Researcher: The target is an antibiotic biosynthesis monooxygenase family protein from Streptomyces.

Target sequence: MALTRLITAAFDVDGPERQRSFTDAVIAAQPKEGGHPGAISAHFLHSADGGRVLLYTEWTSIEAHQEAAEAGHHDKGHEIFAATPGVRPTGGGRYHLHRSLPLPRP

Starting minibinder: MSESEKEEEEEELEEFLAQFEEFAKEFLKKVKSEKLKKILKEFKEEVKKLTPEEFSENEGYYEFKMMRFKLLIQN

Predicted structure:
């Protein structure tokens, strides 16, 4: 079984309106059909304090992520950042899933 | 725009370009994909043309692009 890879990207943003507008713009830029077959999921998170965004994606492999980047799956970054000023990337990471542990229901 | 603000913008771009140049050497050494190398080289030419004002107005985008390249070579 191939190990899932997680790619994260974190951002500081200028308040809750920007959390919403930035993540909505990123979501709108996702392919509606024909995404890379190794792209499993995308998650778009707003911090509770209104000042940060966390994006993360799940991939079947590092190679799938690299293939998606090589294909040039339409880079809408200029458009997104132009429409949502006040968003500052703070870092990202590549992880592999060690274990998922379902917790017992009460 | 004040003279102090222009100096800050120049400094920010110079710092970004220095970080990018150092990173680009590592990227080209570690990456085997010719397509990814071409994509990086195209971005390199784009950032070399930036004025400090253009960088300041689009800082998030350029920082995000560099972050995405870094994620492609992280082990």

Modeller: All structures and effects here are computed predictions, not experimental measurements.

Researcher: The first mutant changes the binder's third helix: F to H at position 64 and L to V at position 71. F64 rests against target F11 and F81, while L71 meets target I7, G92 and G93 and hydrogen-bonds through its backbone to R94. Verdict on the pair?

Modeller: Strongly detrimental, by prediction, with no reliable bound arrangement. Histidine is more polar than phenylalanine and valine is shorter than leucine, so either could weaken the nonpolar packing. The starting sequence remains the working design.

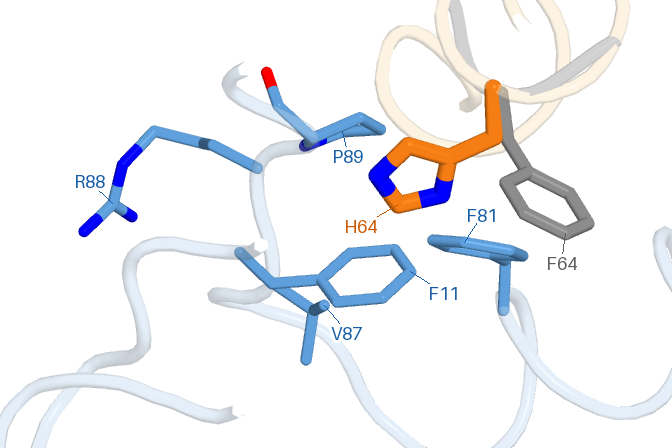
F to H at binder position 64, laid onto the earlier pose near target F11 and F81, with the old side chain gray, the new one orange and target residues blue. Only one of the repeated predictions is pictured each time, with dashes for its possible hydrogen bonds; a bond that most other predictions lack is treated as absent in the text.

Researcher: Binder S33, in a loop, hydrogen-bonds to target E70, and binder L36, in the second helix, lies against target A69 and E70. Say what S to K at position 33 with L to D at position 36 does to the interaction.

Modeller: It loosens the predicted interaction greatly, and the mutant cannot be placed with confidence. Aspartate may be repelled by target E70, and lysine may be too long to reproduce serine's bond.

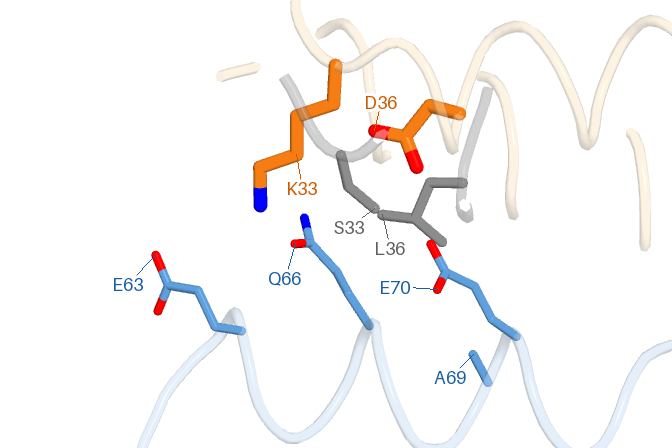
S to K at position 33 and L to D at position 36, by target Q66, A69 and E70.

Researcher: Binder I39, in the second helix, grazes target A69 and E70. Binder Y61, in the third, covers target G77, H78 and F81. Is I to R at position 39 with Y to N at position 61 expected to make the binder stickier?

Modeller: No, it is predicted to be far less sticky, and no dependable pose emerges. Asparagine probably cannot cover the surface that tyrosine's ring does, though the arginine may share the blame.

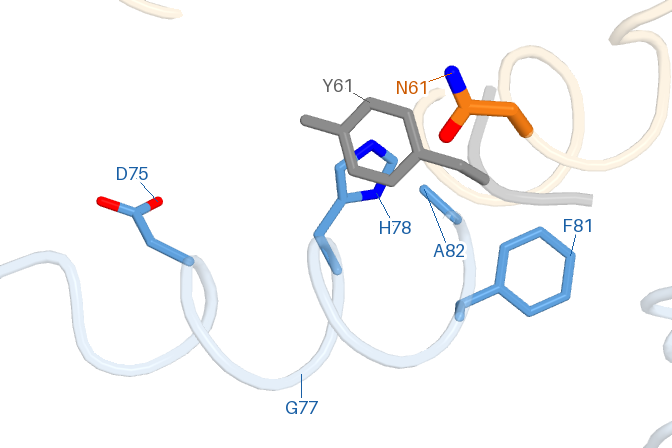
Y to N at position 61, with target G77, H78 and F81.

Researcher: Is the target predicted to be bound less tightly after E to L at position 46 and Y to R at position 61? This replaces the same tyrosine, along with a second-helix glutamate that has no lasting target contact.

Modeller: Yes, far less tightly in the prediction, with a placement too uncertain to read contacts from. Arginine is large, so this suggests that bulk alone cannot replace the ring, although the leucine's effect is not separated out.

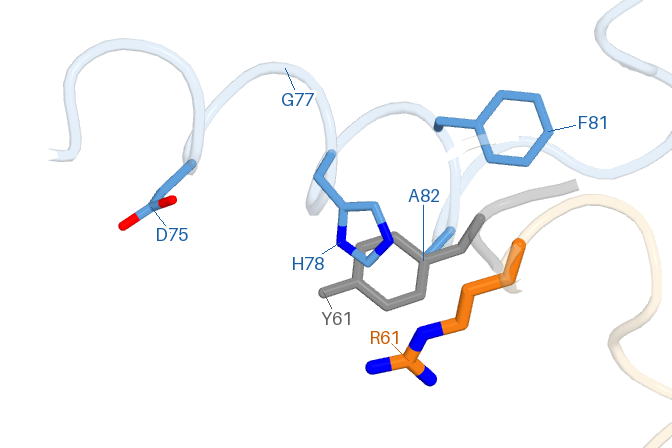
Y to R at position 61, near target D75, H78 and F81.

Researcher: In the binder's third helix, E59 makes no regular target contact and G60 only brushes target F81, V87 and P89. With E to R at position 59 and G to S at position 60, is modelled binding tightened or loosened?

Modeller: Tightened, by the look of the prediction, and both substitutions enter the working design. S60 sits against target F81 and hydrogen-bonds to the backbone of target V87, while R59 finds no steady partner. Binder N58 gains target H78, though binder E63, M67 and L71 lose target P89, F11 and I7, respectively. Serine's bond is a plausible cause, but replacing glycine may also steady the helix, and the charge reversal could contribute.

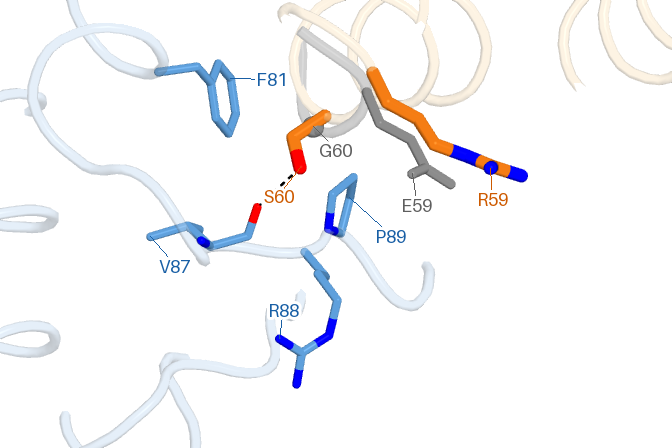
G to S at position 60 and E to R at position 59, with target F81, V87 and P89.

Researcher: Binder Y61 now also touches and hydrogen-bonds to target D75. Binder L71 lies on target G92 and G93 and keeps its backbone bond to R94. True or false: Y to M at position 61 with L to Y at position 71 changes predicted binding very little.

Modeller: False; modelled binding deteriorates sharply, leaving no trustworthy pose. Methionine lacks tyrosine's ring and hydroxyl, while a tyrosine at 71 may be too bulky where the helix approaches the target's strand.

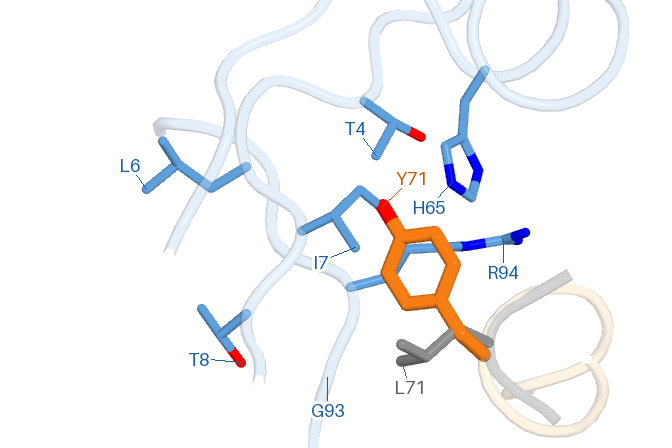
L to Y at position 71, laid onto the earlier pose near target I7, G93 and R94.

Researcher: Binder K35 leans on target E70 from the second helix, and binder K65 forms a salt bridge with target D75 from the third. Verdict on K to E at position 35 with K to R at position 65?

Modeller: Neutral, as computed, so the working design stays. E35 still touches target E70, R65 has no steady contact, and binder N58 loses target H78. Neither the positive charge at 35 nor the salt bridge seems essential.

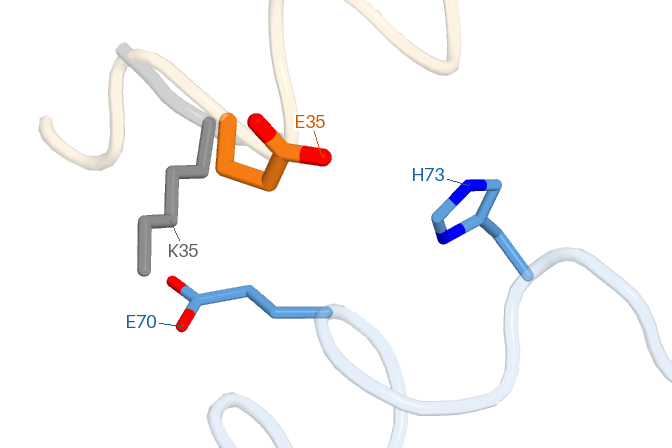
K to E at position 35, beside target E70 and H73.

Researcher: Binder S60 contacts target F81 and V87. Binder L72, late in the third helix, nestles against target H65, Q66 and A69, with a backbone bond to R94. Say what S to T at position 60 with L to H at position 72 does.

Modeller: It loosens the computed interaction greatly. T60 keeps the hydrogen bond and meets target F81, V87 and P89, whereas H72 only skims leucine's former partners. That points toward lost packing at 72, without clearing the threonine.

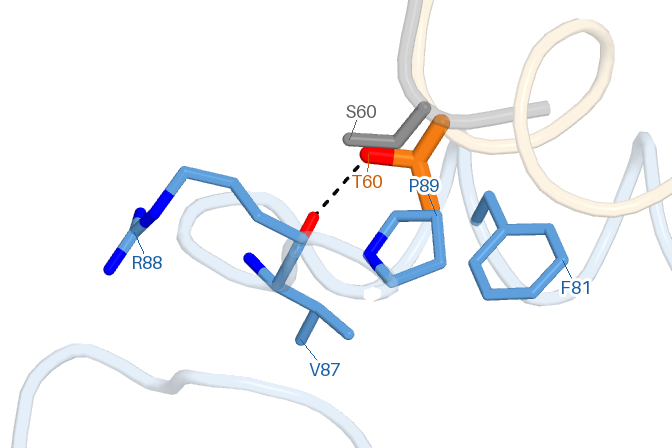
S to T at position 60, with target F81, V87 and P89.

Researcher: Is Y to D at position 61 with L to V at position 72 expected to make the binder stickier? The tyrosine spans target D75, G77, H78 and F81, and the leucine covers target H65, Q66 and A69.

Modeller: No, much less sticky by prediction, with no convincing placement. Aspartate would bring a negative charge near target D75 while removing the ring. Valine has less reach than leucine and suits a helix less well, so both may hurt.

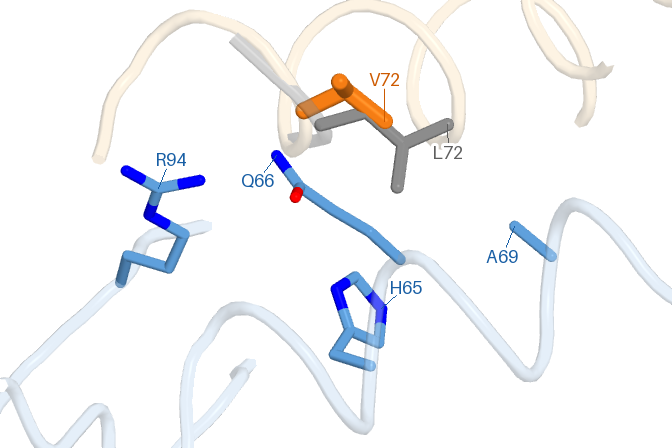
L to V at position 72, laid onto the earlier pose beside target H65, Q66 and A69.

Researcher: Neither F20, in the binder's first helix, nor R68, in its third, touches the target consistently. Is the target expected to be bound less tightly after F to V at position 20 and R to Q at position 68?

Modeller: No, more tightly, the prediction says, and both join the working design. Neither new residue makes a steady contact, but binder M67 picks up target F11 and G92. The helix may settle differently; the contacts do not explain how.

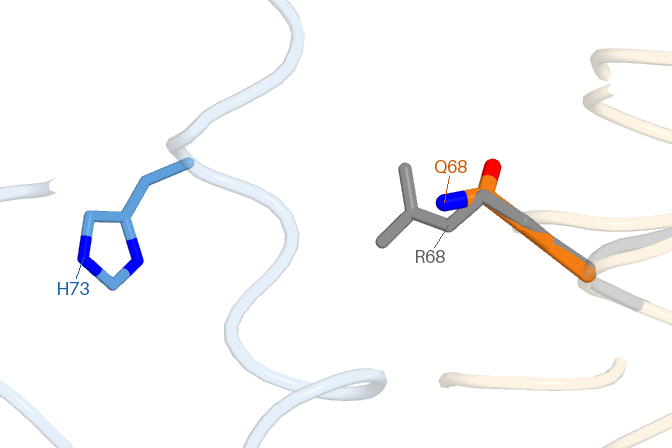
R to Q at position 68, with target H73.

Researcher: Binder S60 touches target F81 and bonds to the backbone of V87, and binder Y61 covers target G77, H78 and F81 and bonds to D75. With S to A at position 60 and Y to R at position 61, is predicted binding tightened or loosened?

Modeller: Greatly loosened, as modelled. A60 keeps target F81 and R61 keeps target H78 and F81, but the hydrogen bonds go, and binder Y62 and M67 lose target H78 and G92, respectively. The missing bonds and the missing ring could each contribute.

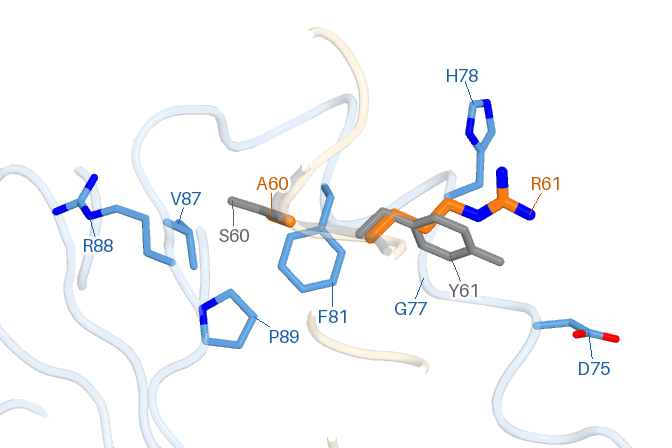
S to A at position 60 and Y to R at position 61, with target H78, F81 and V87.

Researcher: Binder I39 now rests on target E70, and binder M67 stretches from the third helix across target A9, F11, P89, G91 and G92. True or false: I to M at position 39 with M to L at position 67 changes computed binding very little.

Modeller: True, as modelled, and neither is kept. M39 makes only glancing contact, L67 retains just target G91, and binder Y62 loses target H78. The contacts do not explain why so much lost packing is tolerated.

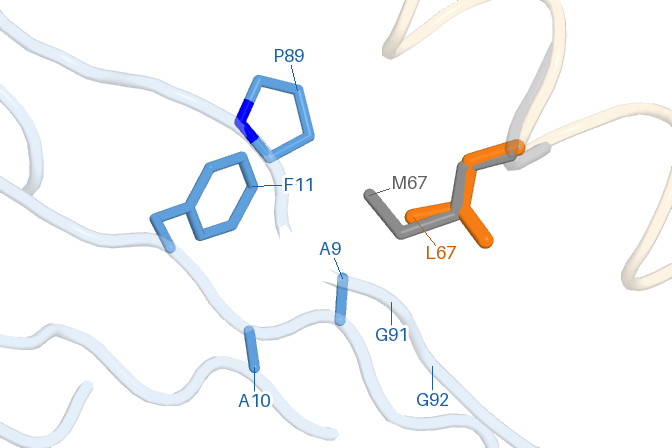
M to L at position 67, with target A9, F11, P89 and G91.

Researcher: Binder N58, in the third helix, grazes target H78. Binder L71 meets target I7, G92 and G93, with its backbone bond to R94. Verdict on N to H at position 58 with L to I at position 71?

Modeller: Beneficial, by prediction, and both are carried forward. H58 settles against target H78, and I71 keeps leucine's packing without the backbone bond. Target Q66 trades binder L72 for L36, and binder Y62 loses target H78. The added ring contact may help, though isoleucine's shape could too.

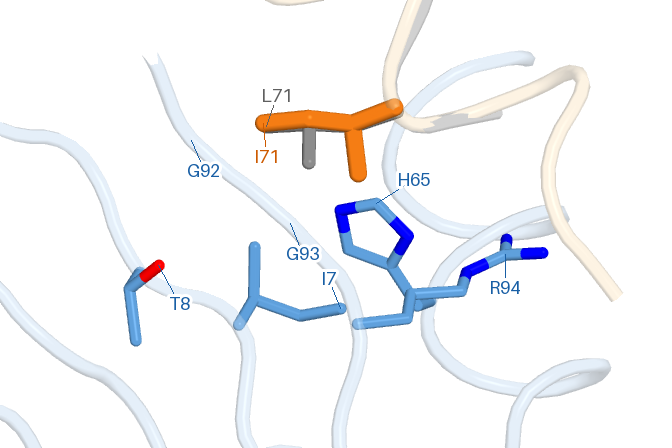
L to I at position 71, with target I7, G92, G93 and R94.

Researcher: Binder E22, in the first helix, has no steady target partner, while binder K65 pairs with target D75. Say what E to A at position 22 with K to R at position 65 does.

Modeller: Nothing notable; the predicted interaction holds, and the working design is unchanged. A22 makes no steady contact, and R65 rests on target H74. Again the salt bridge looks dispensable, as exposed charge pairs often are.

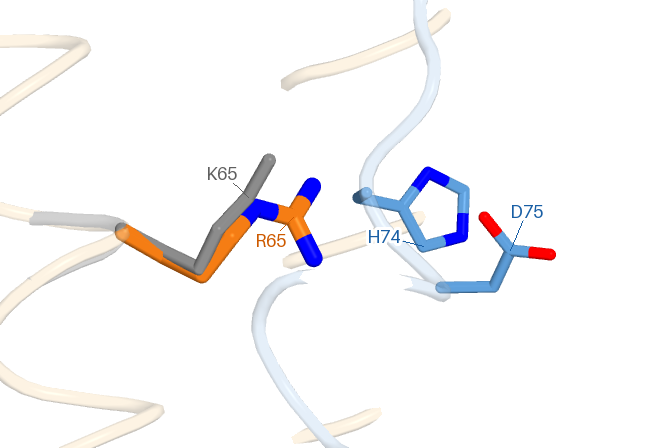
K to R at position 65, near target H74 and D75.

Researcher: In the binder's second helix, I39 touches target E70 and K44 has no regular contact. Is I to M at position 39 with K to L at position 44 expected to make it stickier?

Modeller: No, about equally sticky in the prediction, so neither is adopted. M39 brushes target A69 and E70, L44 has no steady partner, and binder I71 gains target R94. Position 39 seems peripheral enough to accept methionine.

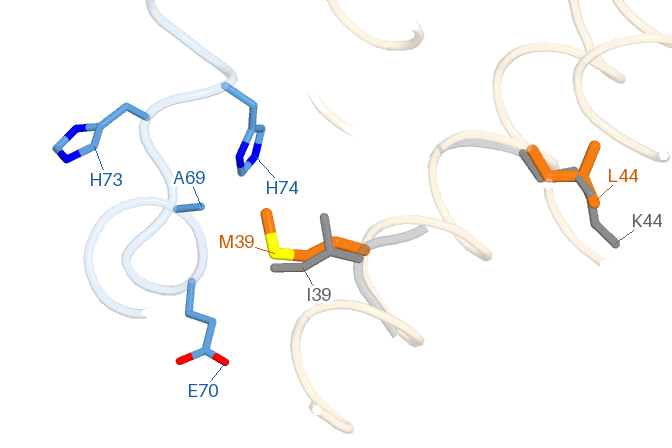
I to M at position 39 and K to L at position 44, with target A69 and E70.

Researcher: Binder S33 hydrogen-bonds to target E70, and binder L72 sits on target H65 and A69. Is the target predicted to be bound less tightly after S to G at position 33 and L to A at position 72?

Modeller: Yes, less tightly, as computed. G33 loses the bond, A72 only grazes target Q66 and R94, and binder L36 loses target A69. Binder Q74 gains a bond to the backbone of target G92, apparently too little to offset the trimmed side chains.

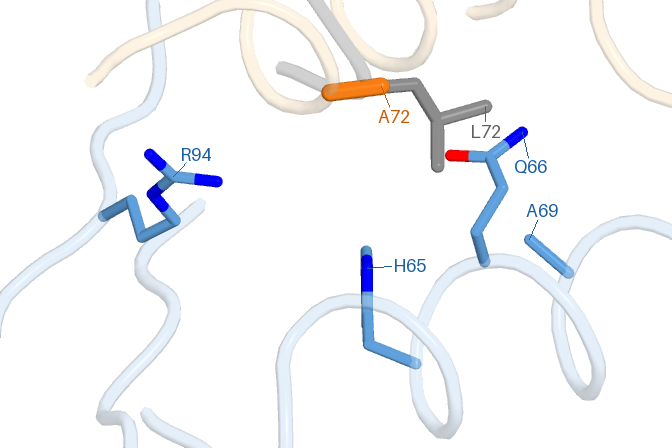
L to A at position 72, with target H65, Q66, A69 and R94.

Researcher: Binder E42, in the second helix, has no lasting contact, and binder F64 meets target F11 and F81. With E to A at position 42 and F to T at position 64, is computed binding tightened or loosened?

Modeller: Greatly loosened, by the look of the prediction. A42 makes no steady contact, and T64 reaches only target F81. Binder H58, S60 and Y61 lose target H78, F81 and G77, respectively, while new contacts form with target H78 and A82. Threonine is probably too small to bridge the target's phenylalanines.

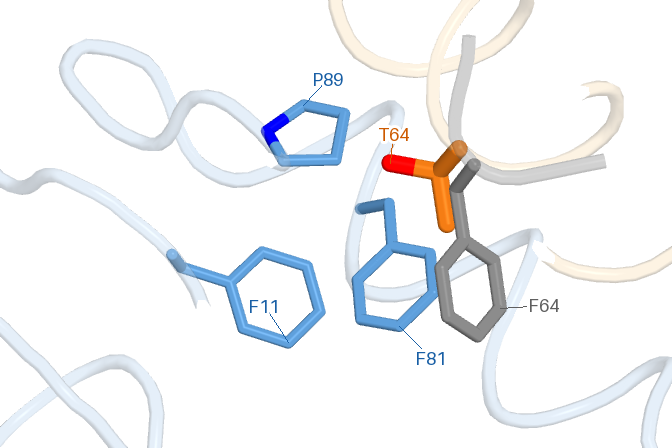
F to T at position 64, with target F11, F81 and P89.

Researcher: Binder L36 covers target Q66, A69 and E70, and binder Y62, in the third helix, skims target H78. True or false: L to T at position 36 with Y to T at position 62 changes modelled binding very little.

Modeller: False; predicted binding deteriorates. T36 hydrogen-bonds to target E70 but gives up the packing, and T62 has no steady contact. Binder K65 loses its salt bridge and binder L72 loses target H65, though binder Q74 bonds to target G92. The new bonds may not repay the lost packing, and threonines may also weaken the helices.

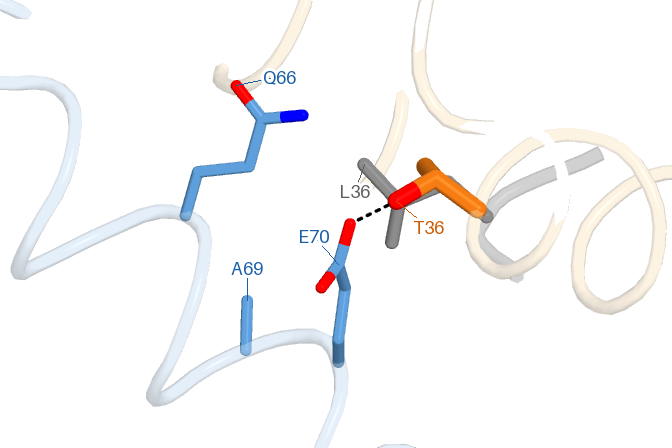
L to T at position 36, beside target Q66, A69 and E70.

Researcher: Binder E42 still lacks a steady target partner, and binder Y61 lies on target G77, H78 and F81. Verdict on E to R at position 42 with Y to R at position 61?

Modeller: Detrimental, by prediction. R42 has no steady contact, R61 keeps target H78 and F81 but misses G77, and binder H58 loses target H78. A flat ring probably fits this surface better than a flexible, charged chain.

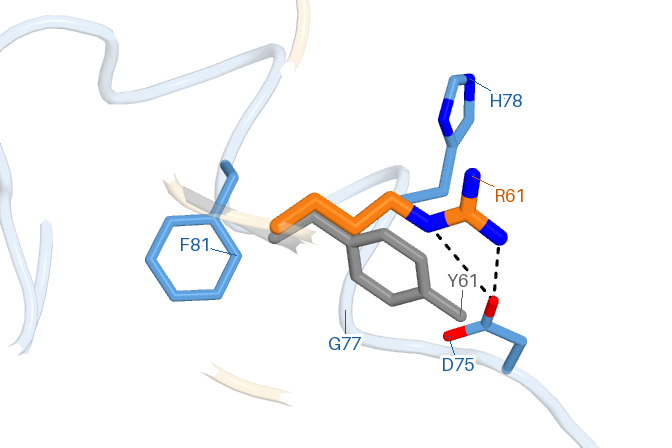
Y to R at position 61, with target G77, H78 and F81.

Researcher: Which design is best overall?

Modeller: The one carrying V20, H58, R59, S60, Q68 and I71. Its interface is confidently modelled, and it is predicted to bind far better than the start.

Final sequence: MSESEKEEEEEELEEFLAQVEEFAKEFLKKVKSEKLKKILKEFKEEVKKLTPEEFSEHRSYYEFKMMQFKILIQN

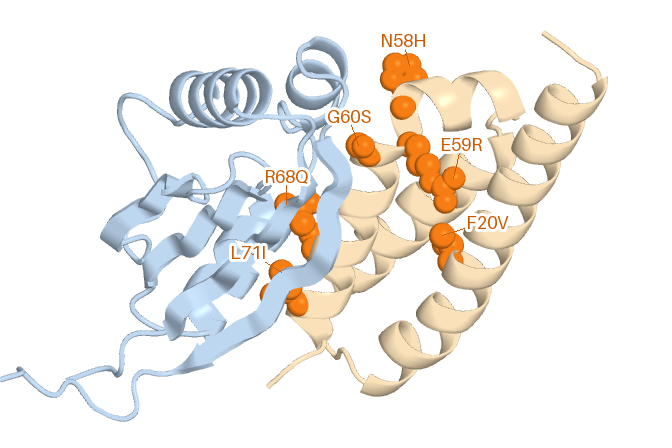
The final complex, with the target pale blue, the binder pale orange and side chains that differ from the start as orange spheres.

Researcher: What does this target want from a binder?

Modeller: Substitutions come in pairs here, so individual roles are inferred. The predictions favor a third helix with tyrosine at 61 over target G77, H78 and F81, phenylalanine at 64 against target F11 and F81, isoleucine or leucine at 71 on the target's strands, and leucine at 72 against target H65 and A69. Binder L36 adds packing from the second helix. They also favor designs with serine at 60, bonding to the backbone of target V87, and histidine at 58 beside target H78.

Binder positions 35, 39, 65 and 67 tolerate some change. The predictions argue against replacing the rings at 61 and 64, or putting smaller or polar side chains at 36, 71 and 72.